# Mutating a minibinder against a prolyl 4-hydroxylase domain protein

The binder covers a surface made mostly of loops, together with a short helical stretch and a little strand. This surface belongs to the target, a prolyl 4-hydroxylase alpha subunit domain-containing protein from leotiomyceta.

Target sequence: MTTFTIPQDFLSGPGPQVQKSDVDFRYTELPEYEGRYATVLDNVFTKDECDTLVRAAEAQSNGTWEQAMINIGGGAQALMTDTRDCGRIIWDDTEVVERIWSRVKGLVPEIESLKGMARVTGNGPAMRGETWKMTRLNERMRFLKYGAGQYFKPHNDGCYVTPDGKEISFYTLHLYLNESTPTNKLQGGATTFHSYNMQRSLDVDPKVGRVLIFQHRDLLHSGADVTGGTKLTLRTDLMYGKVKK

Starting 75-residue minibinder: MKTREEYLEEAKELKKELEESKRDDEEIFNLAYNKMIRLSEESGINYGIPAEEDFPKTKAAMLFYLQLFIDFLEE

Co-folded model of the target and the binder:
């Protein structure tokens, strides 16, 4: 049993100065994705804050990173190293995710409220005139650890619906917990968006404290092979609730 | 192979069955989850239905996911 506890003041301050870089797919190798949402937020968390998150996650599992499973279609899961090969820790914590969310929520006002946004919600909600407002992060944090030769094959992300049926996710949040440096030796491990024919791509490189937010729907992406060192990430979702009228 | 319209009809029938059911959440999940998986697999539309251990086993969530599947079929 590991004895580390998150400090009471963890993430209570404003954090470093963030640099936001919206992805405009028109001016990338993926112009067919024009209008689909992705943004990169640099310097959201410090290295020390990222290290604290990793240490706390490891305390939840007594230092054990289990072999990750993924859905293989139709809701089935299996251990499949030919699809995703990485270690995983799942940590559910409402308070920690709220602190993470407090650093991010003011930086993405453009996705706070969704009405008529079929590219994100699908046609159903848009055609019904529904408004979906951002509420919180999914409290389930998925920490992923990739060593040399590990990867995540191309896929689209799925949505999460809450047990009460009142909230759904529409966007993925990735936090990169470490980066390539001369001394860290992380090599490879981009989050890569792909064209449908797999001939063109756009990489988002790991960088400590970087947050990548992108829509679930219709953005084919992978975790590129780690060719040296270790890649550590945290994944969760931006949750939305329907506004009553 | 069934048509998109046939899958839509099946999904709407299942939705009505769930809406009218007086069974508890666990019993509804046991009756309907595999039907929802089969609809997705047979139609080729894999719209994010979670694996069994990650699925929120409630009537409300099942109806929501089923509506997402119906919406996708109508796109």
């Amino acid at each position: 049993m590991t004895t580390f506890t998150i400090p009471q003041d963890f993430l209570s301050g404003p954090g470093p100065q963030v640099q936001k870089s919206d992805v405009d797919f028109r001016y990338t190798e993926l112009p067919e994705y024009e209008g689909r949402y992705a943004t990169v937020l640099d310097n959201v968390f410090t290295k020390d804050e990222c290290d604290t998150l990793v240490r706390a996650a490891e305390a939840q599992s007594n230092g054990t990173w289990e072999q990750a499973m993924i859905n293989i279609g139709g809701g089935a899961q299996a251990l499949m190293t030919d699809t995703r090969d990485c270690g995983r820790i799942i940590w559910d914590d409402t308070e920690v995710v709220e602190r993470i969310w407090s650093r991010v929520k003011g930086l993405v006002p453009e996705i706070e409220s969704l009405k008529g946004m079929a590219r994100v919600t699908g046609n159903g909600p848009a055609m019904r005139g529904e408004t979906w407002k951002m509420t919180r992060l999914n409290e389930r944090m998925r920490f992923l650890k990739y060593g040399a030769g590990q990867y995540f094959k191309p896929h689209n992300d799925g949505c999460y619906v809450t047990p009460d049926g009142k909230e759904i996710s529409f966007y993925t949040l990735h936090l990169y917990l470490n980066e390539s440096t001369p001394t860290n030796k992380l090599q490879g491990g981009a989050t890569t968006f792909h064209s449908y024919n797999m001939q063109r791509s756009l990489d988002v490189d790991p960088k400590v404290g970087r947050v990548l937010i992108f829509q679930h729907r219709d953005l084919l992406h992978s975790g590129a092979d780690v060719t040296g060192g270790t890649k550590l990430t945290l994944r969760t979702d931006l949750m939305y609730g329907k506004v009553k009228k | 192979m069934k048509t998109r319209e046939e899958y839509l009809e099946e999904a709407k029938e299942l939705k009505k069955e769930l809406e009218e059911s007086k069974r508890d959440d666990e019993e509804i999940f046991n009756l309907a989850y595999n039907k929802m998986i089969r609809l997705s697999e047979e139609s080729g539309i894999n719209y994010g239905i979670p694996a069994e251990e990650d699925f929120p086993k409630t009537k409300a969530a099942m109806l929501f996911y089923l509506q997402l599947f119906i919406d996708f079929l109508e796109e």

All structures and binding outcomes here are computed predictions, not measurements. Each trial mutates the parent, meaning the best binder so far.

## Trial 1: G48->P and F55->V

Q: True or false: G48->P with F55->V weakens binding.

A: False; predicted binding strengthens, and this becomes the parent. Loop residue G48 only grazes target G158 and C159, whereas proline rests against G158 and may stiffen the binder's loop. Position 55 has no lasting contact either way. The pose shifts, and neither mutation can be credited alone.

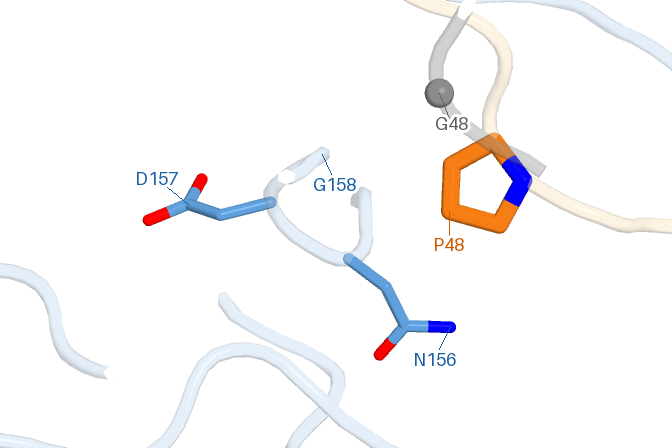
G48->P beside target N156, D157 and G158, with the old side chain gray, the new one orange and target residues blue. Here and below, any dashes link polar atoms that lie close in one sampled model; only those that persist from model to model count as bonds in the text.

## Trial 2: I45->L and E75->N

Q: Give me a call on I45->L with E75->N: keep, cut, or indifferent?

A: Cut; modelled binding worsens. The binder's terminal E75 hydrogen-bonds to the backbone of target N123 and forms a salt bridge with target R217. Neutral asparagine still touches N123 but loses both bonds, a plausible cause. Loop position 45 stays off the target, and the pose shifts.

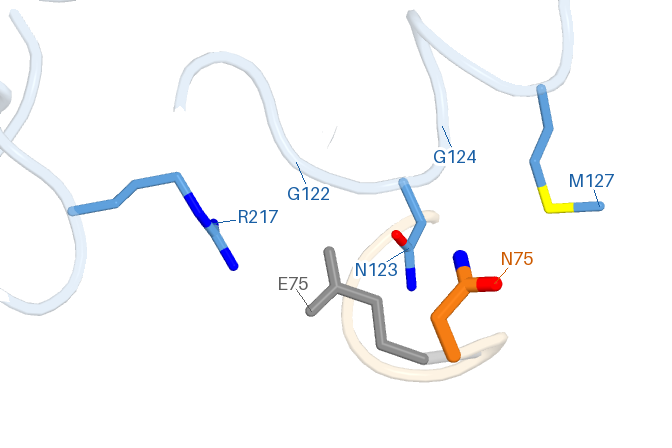
E75->N near target N123 and R217.

## Trial 3: E41->K

Q: Is E41->K something I'd regret ordering, binding-wise?

A: Not really; predicted binding is about the same, and the parent stays. E41, in helix 2, only brushes target M80, and lysine finds no steady partner, so charge seems unimportant here.

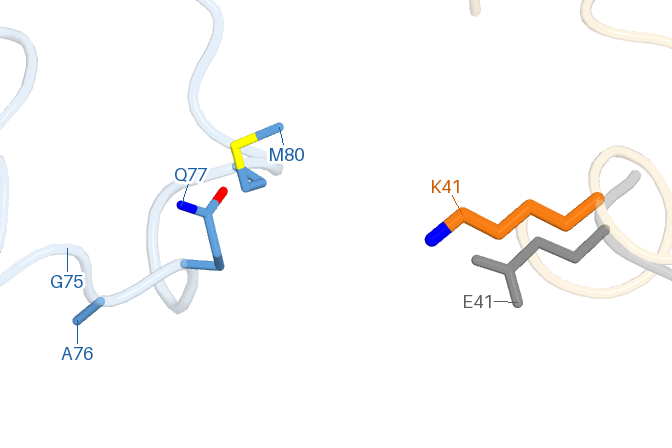
E41->K near target G75, A76, Q77 and M80.

## Trial 4: A51->V and D71->N

Q: Is it correct to say that A51->V with D71->N outperforms the parent?

A: Incorrect; it is predicted to bind far worse and is dropped. In the parent, D71 in helix 3 lies against target G124 and pairs with target R128, while loop residue A51 has no steady contact. The variant cannot be placed reliably. Losing the negative charge may hurt, but so may the valine.

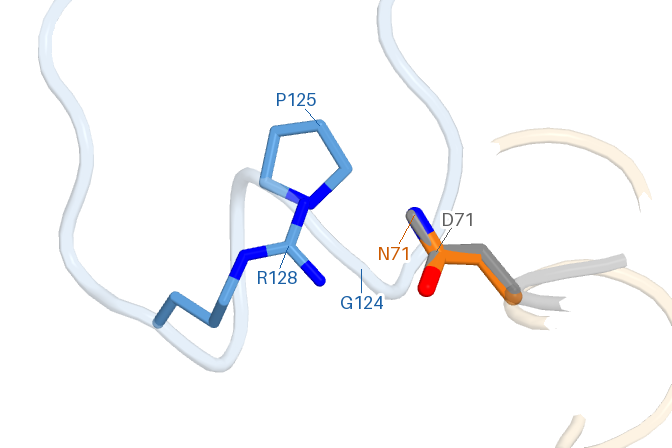
D71->N laid onto the parent's pose, near target G124, P125 and R128.

## Trial 5: G44->P and E75->I

Q: Can you tell me, please, whether binding gets worse or better with G44->P and E75->I?

A: Far worse, by prediction, so the parent stays. No dependable pose emerges. An isoleucine side chain cannot reproduce E75's bonds to target N123 and R217. Proline might also strain the binder's loop, although G44 itself has no regular target contact.

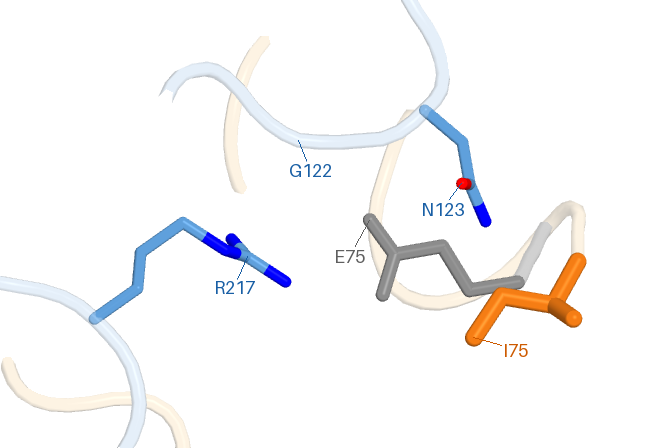
E75->I near target G122, N123 and R217.

## Trial 6: P50->Y and Q67->W

Q: What do you predict for target engagement with P50->Y and Q67->W?

A: Much weaker engagement is expected, so both are discarded. Loop residue P50 skims target C159, and Q67 in helix 3 skims target R128. Tyrosine now presses on target G158 and tryptophan on R128, but the pose shifts, suggesting that the added bulk displaces the binder.

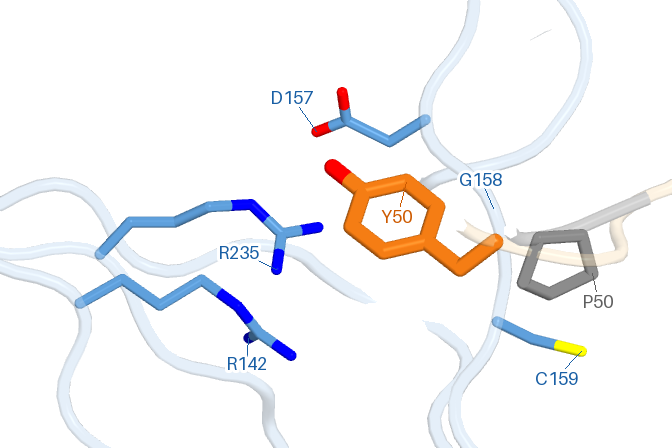
P50->Y near target R142, G158 and C159.

## Trial 7: E41->D and Y65->F

Q: True or false: E41->D with Y65->F weakens binding.

A: True; computed binding is far weaker, and the parent stands. Y65, in helix 3, hydrogen-bonds to the backbone of target C159 and V161. Phenylalanine keeps the packing on both but lacks the hydroxyl for those bonds. That is the likelier cause, since position 41 merely trades a faint contact with target M80 for faint ones with G74 and G75.

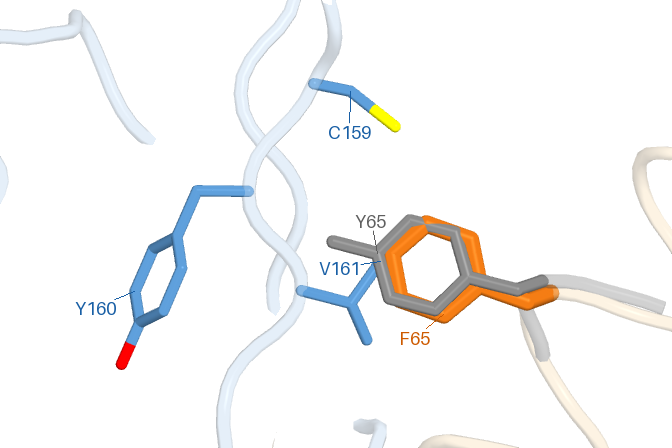
Y65->F beside target C159, Y160 and V161.

## Trial 8: I37->V and E52->Y

Q: What's your call on I37->V with E52->Y: keep, cut, or indifferent?

A: Keep; predicted binding improves, making this the parent. Position 37, in helix 2, gains only a light touch on target G74, and loop position 52 has no steady contact before or after. The pose shifts, and binder Y65 loses its hydrogen bond to target C159. These contacts do not explain the gain.

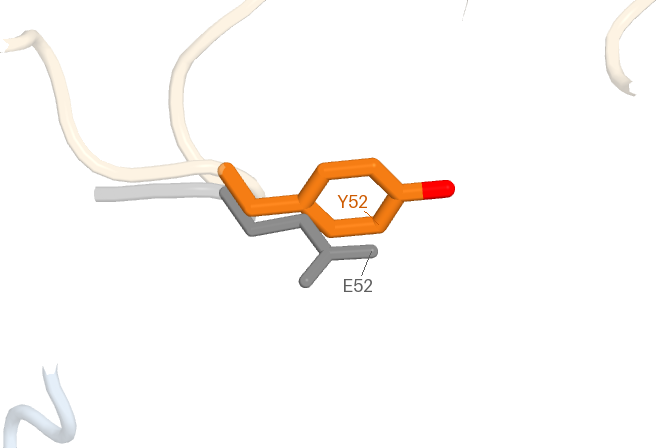
E52->Y, with no target residue close enough to draw.

## Trial 9: A60->L and D71->E

Q: Would I regret ordering A60->L with D71->E?

A: Probably; modelled binding gets worse, so neither is kept. Both sit in helix 3. Leucine meets target D164 as alanine does. Glutamate retains the salt bridge to target R128 but loses contact with G124, perhaps because it is longer. Gains elsewhere do not compensate: binder P48 meets target G158, and binder Y65 touches target Y160 and regains its C159 bond.

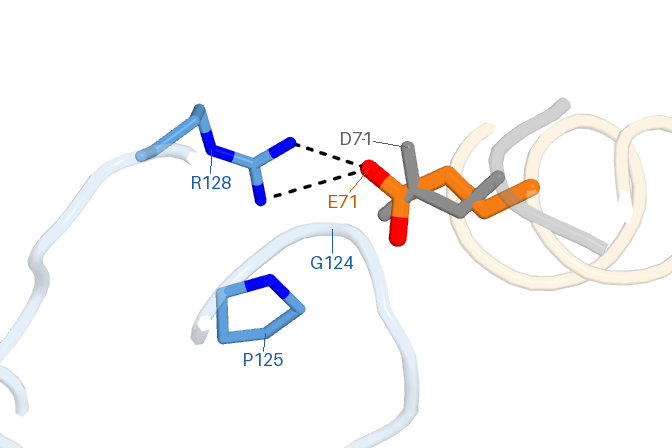
D71->E near target G124, P125 and R128.

## Trial 10: T58->F and A60->K

Q: Is it correct that T58->F with A60->K binds better than the parent?

A: Incorrect; its predicted binding falls far short, and it is dropped. The parent's loop residue T58 sits against target P163 and hydrogen-bonds to its backbone, while A60 touches target D164. The variant has no trustworthy pose. Phenylalanine cannot supply threonine's hydroxyl, and either larger side chain might crowd this target loop.

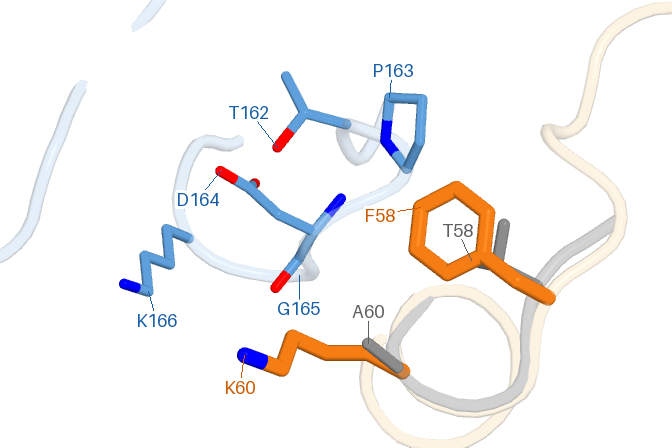
A60->K and T58->F laid onto the parent's pose, near target P163 and D164.

## Trial 11: A61->M and F64->V

Q: Please, does binding get worse or better with A61->M and F64->V?

A: Much worse in the prediction, so the parent remains. In the parent's helix 3, A61 lightly touches the target loop around P163, and F64 nestles against target W132, V161, G165 and I168. The variant's placement is uncertain. Methionine may lack room, or branched valine may suit the helix poorly.

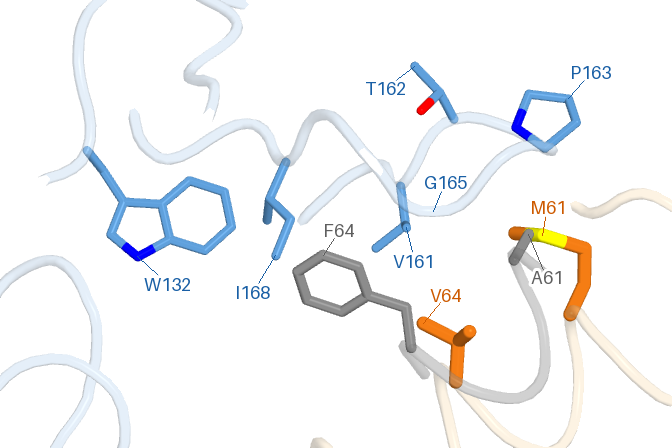
F64->V and A61->M near target W132, V161, P163 and I168.

## Trial 12: E53->F and P56->Q

Q: What consequence do you predict from E53->F with P56->Q?

A: Far weaker computed engagement, so neither carries forward. Both lie in a binder loop. E53's glancing contacts, including target R84, R88 and R140, vanish with phenylalanine. P56 rests on target Y160, T162 and P163, whereas glutamine meets Y160 and V161 and hydrogen-bonds to the latter's backbone. The pose is different, suggesting that this loop helps position the binder.

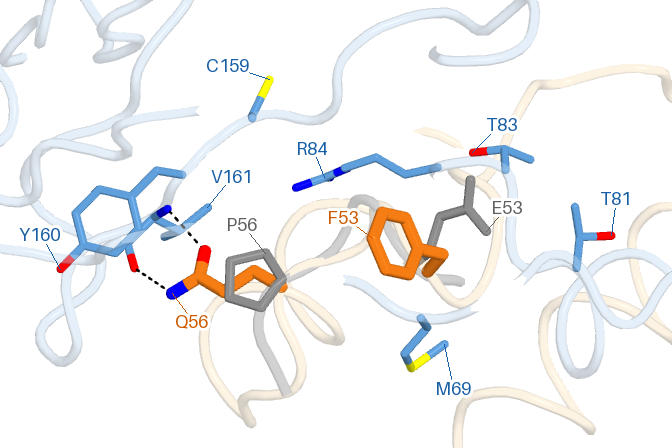
P56->Q and E53->F, with the parent laid onto the new pose, near target R84, Y160 and V161.

## Trial 13: D24->E

Q: True or false: D24->E makes a weaker binder.

A: False; predicted binding hardly moves, and the parent is retained. Neither acid at this loop position holds a target contact, which probably explains the indifference.

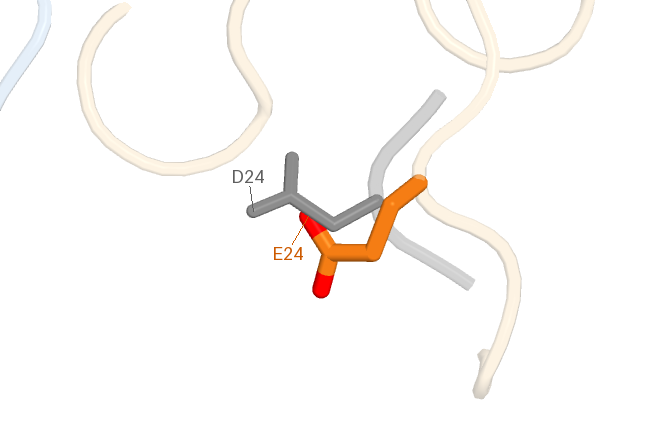
D24->E, with no target residue near enough to show.

## Trial 14: E41->K and Q67->E

Q: Keep, cut, or indifferent on E41->K with Q67->E?

A: Indifferent; modelled binding is flat, so the parent stays. Position 41 remains out of contact. Glutamate at 67 turns a slight touch on target R128 into a salt bridge but sits near target E130, so attraction and repulsion may cancel.

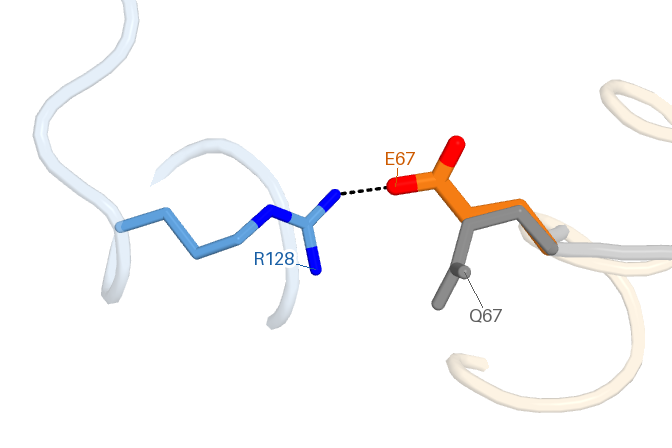
Q67->E beside target R128.

## Trial 15: F64->Y and E75->L

Q: Is F64->Y with E75->L an order I'd regret?

A: Probably; predicted binding is far worse, and both are discarded. No reliable pose is found. Leucine cannot make E75's side-chain bonds to target N123 and R217, and tyrosine would bring a hydroxyl toward the largely nonpolar target patch of W132, V161 and I168. Either could contribute.

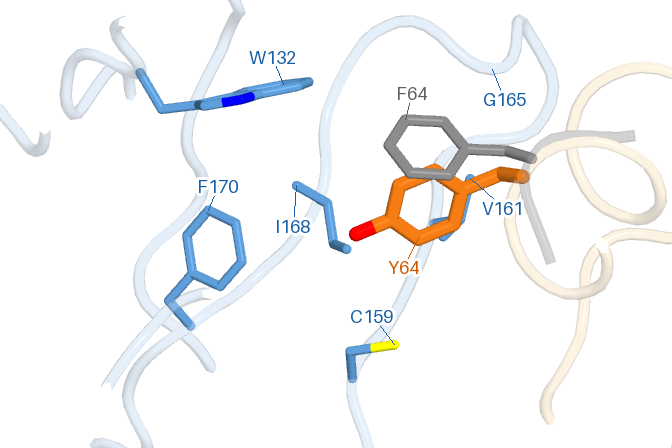
F64->Y laid onto the parent's pose, near target W132, V161 and I168.

## Trial 16: F64->A

Q: Is it correct to say that F64->A outperforms the parent?

A: Correct; it is predicted to bind better and becomes the parent. Alanine keeps contact with target V161 while giving up W132, G165 and I168, and binder A61 now settles against target P163. A small, helix-friendly side chain may let helix 3 sit more snugly. The missing ring alone therefore seems unlikely to explain trial 11.

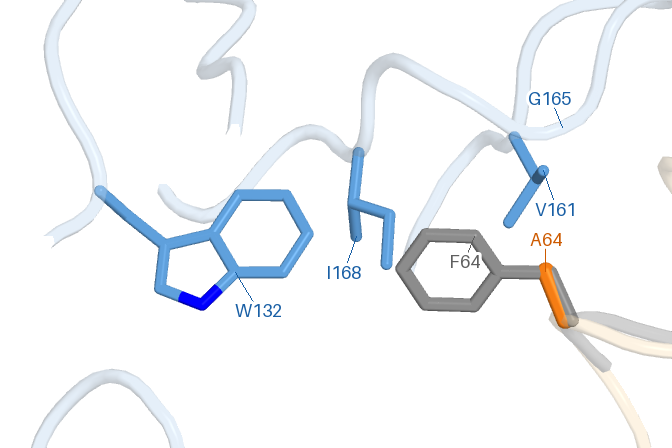
F64->A near target W132, V161, G165 and I168.

## Trial 17: E41->S and D71->Q

Q: Can you tell me whether E41->S with D71->Q binds worse or better?

A: Far worse, as computed, so the parent stands. Glutamine replaces the salt bridge to target R128 with a hydrogen bond and leaves target G124. Position 41 stays uninvolved, making D71->Q the likelier cause. New contacts, from binder P48 to target N156 and binder E53 to target R88 and R140, do not offset the loss.

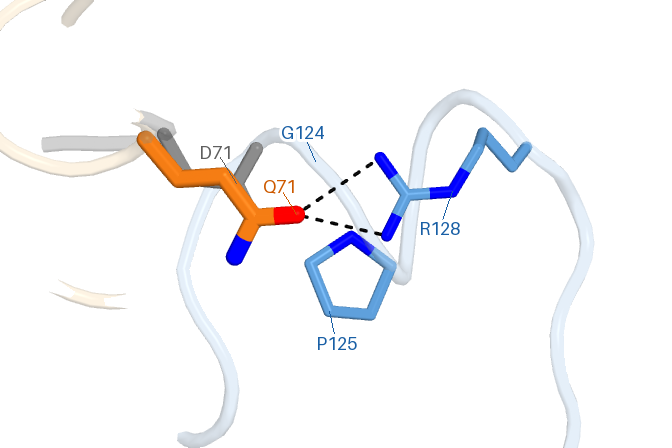
D71->Q near target G124, P125 and R128.

## What the predictions favor

The best design comes from trial 16 and carries I37->V, G48->P, E52->Y, F55->V and F64->A. It is predicted to bind far better than the start, with a confidently modelled interface.

Final sequence: MKTREEYLEEAKELKKELEESKRDDEEIFNLAYNKMVRLSEESGINYPIPAYEDVPKTKAAMLAYLQLFIDFLEE

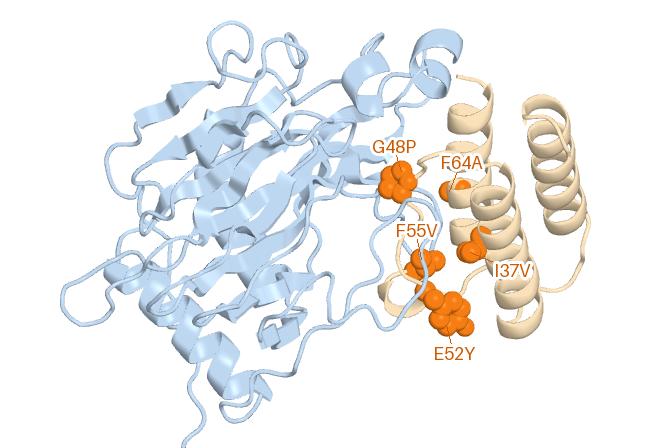
The final complex, with the target pale blue, the binder pale orange and side chains that differ from the start as orange spheres.

The predictions favor an interface carried by helix 3 and the loops on either side. They prefer acids facing the target's arginines: binder D71 at R128 and binder E75 at R217. Binder D54 also pairs with target R142, though no trial tests it. Hydroxyls on binder T58 and Y65 appear to suit the target's backbone at P163 and V161.

Compact side chains provide much of the packing: binder P48 on target G158, P56 on target Y160 and P163, and A60, A61 and A64 along the target's V161 to D164 loop. Binder L68, also untested, adds contact with target I168. Only alanine at 64 is shown to improve predicted binding by itself.

The predictions argue against neutralizing binder D71 or E75, removing the hydroxyls at 58 and 65, replacing P56, or adding bulk at 50, 60, 61 and 67. Each of these cautions is an inference from paired mutations.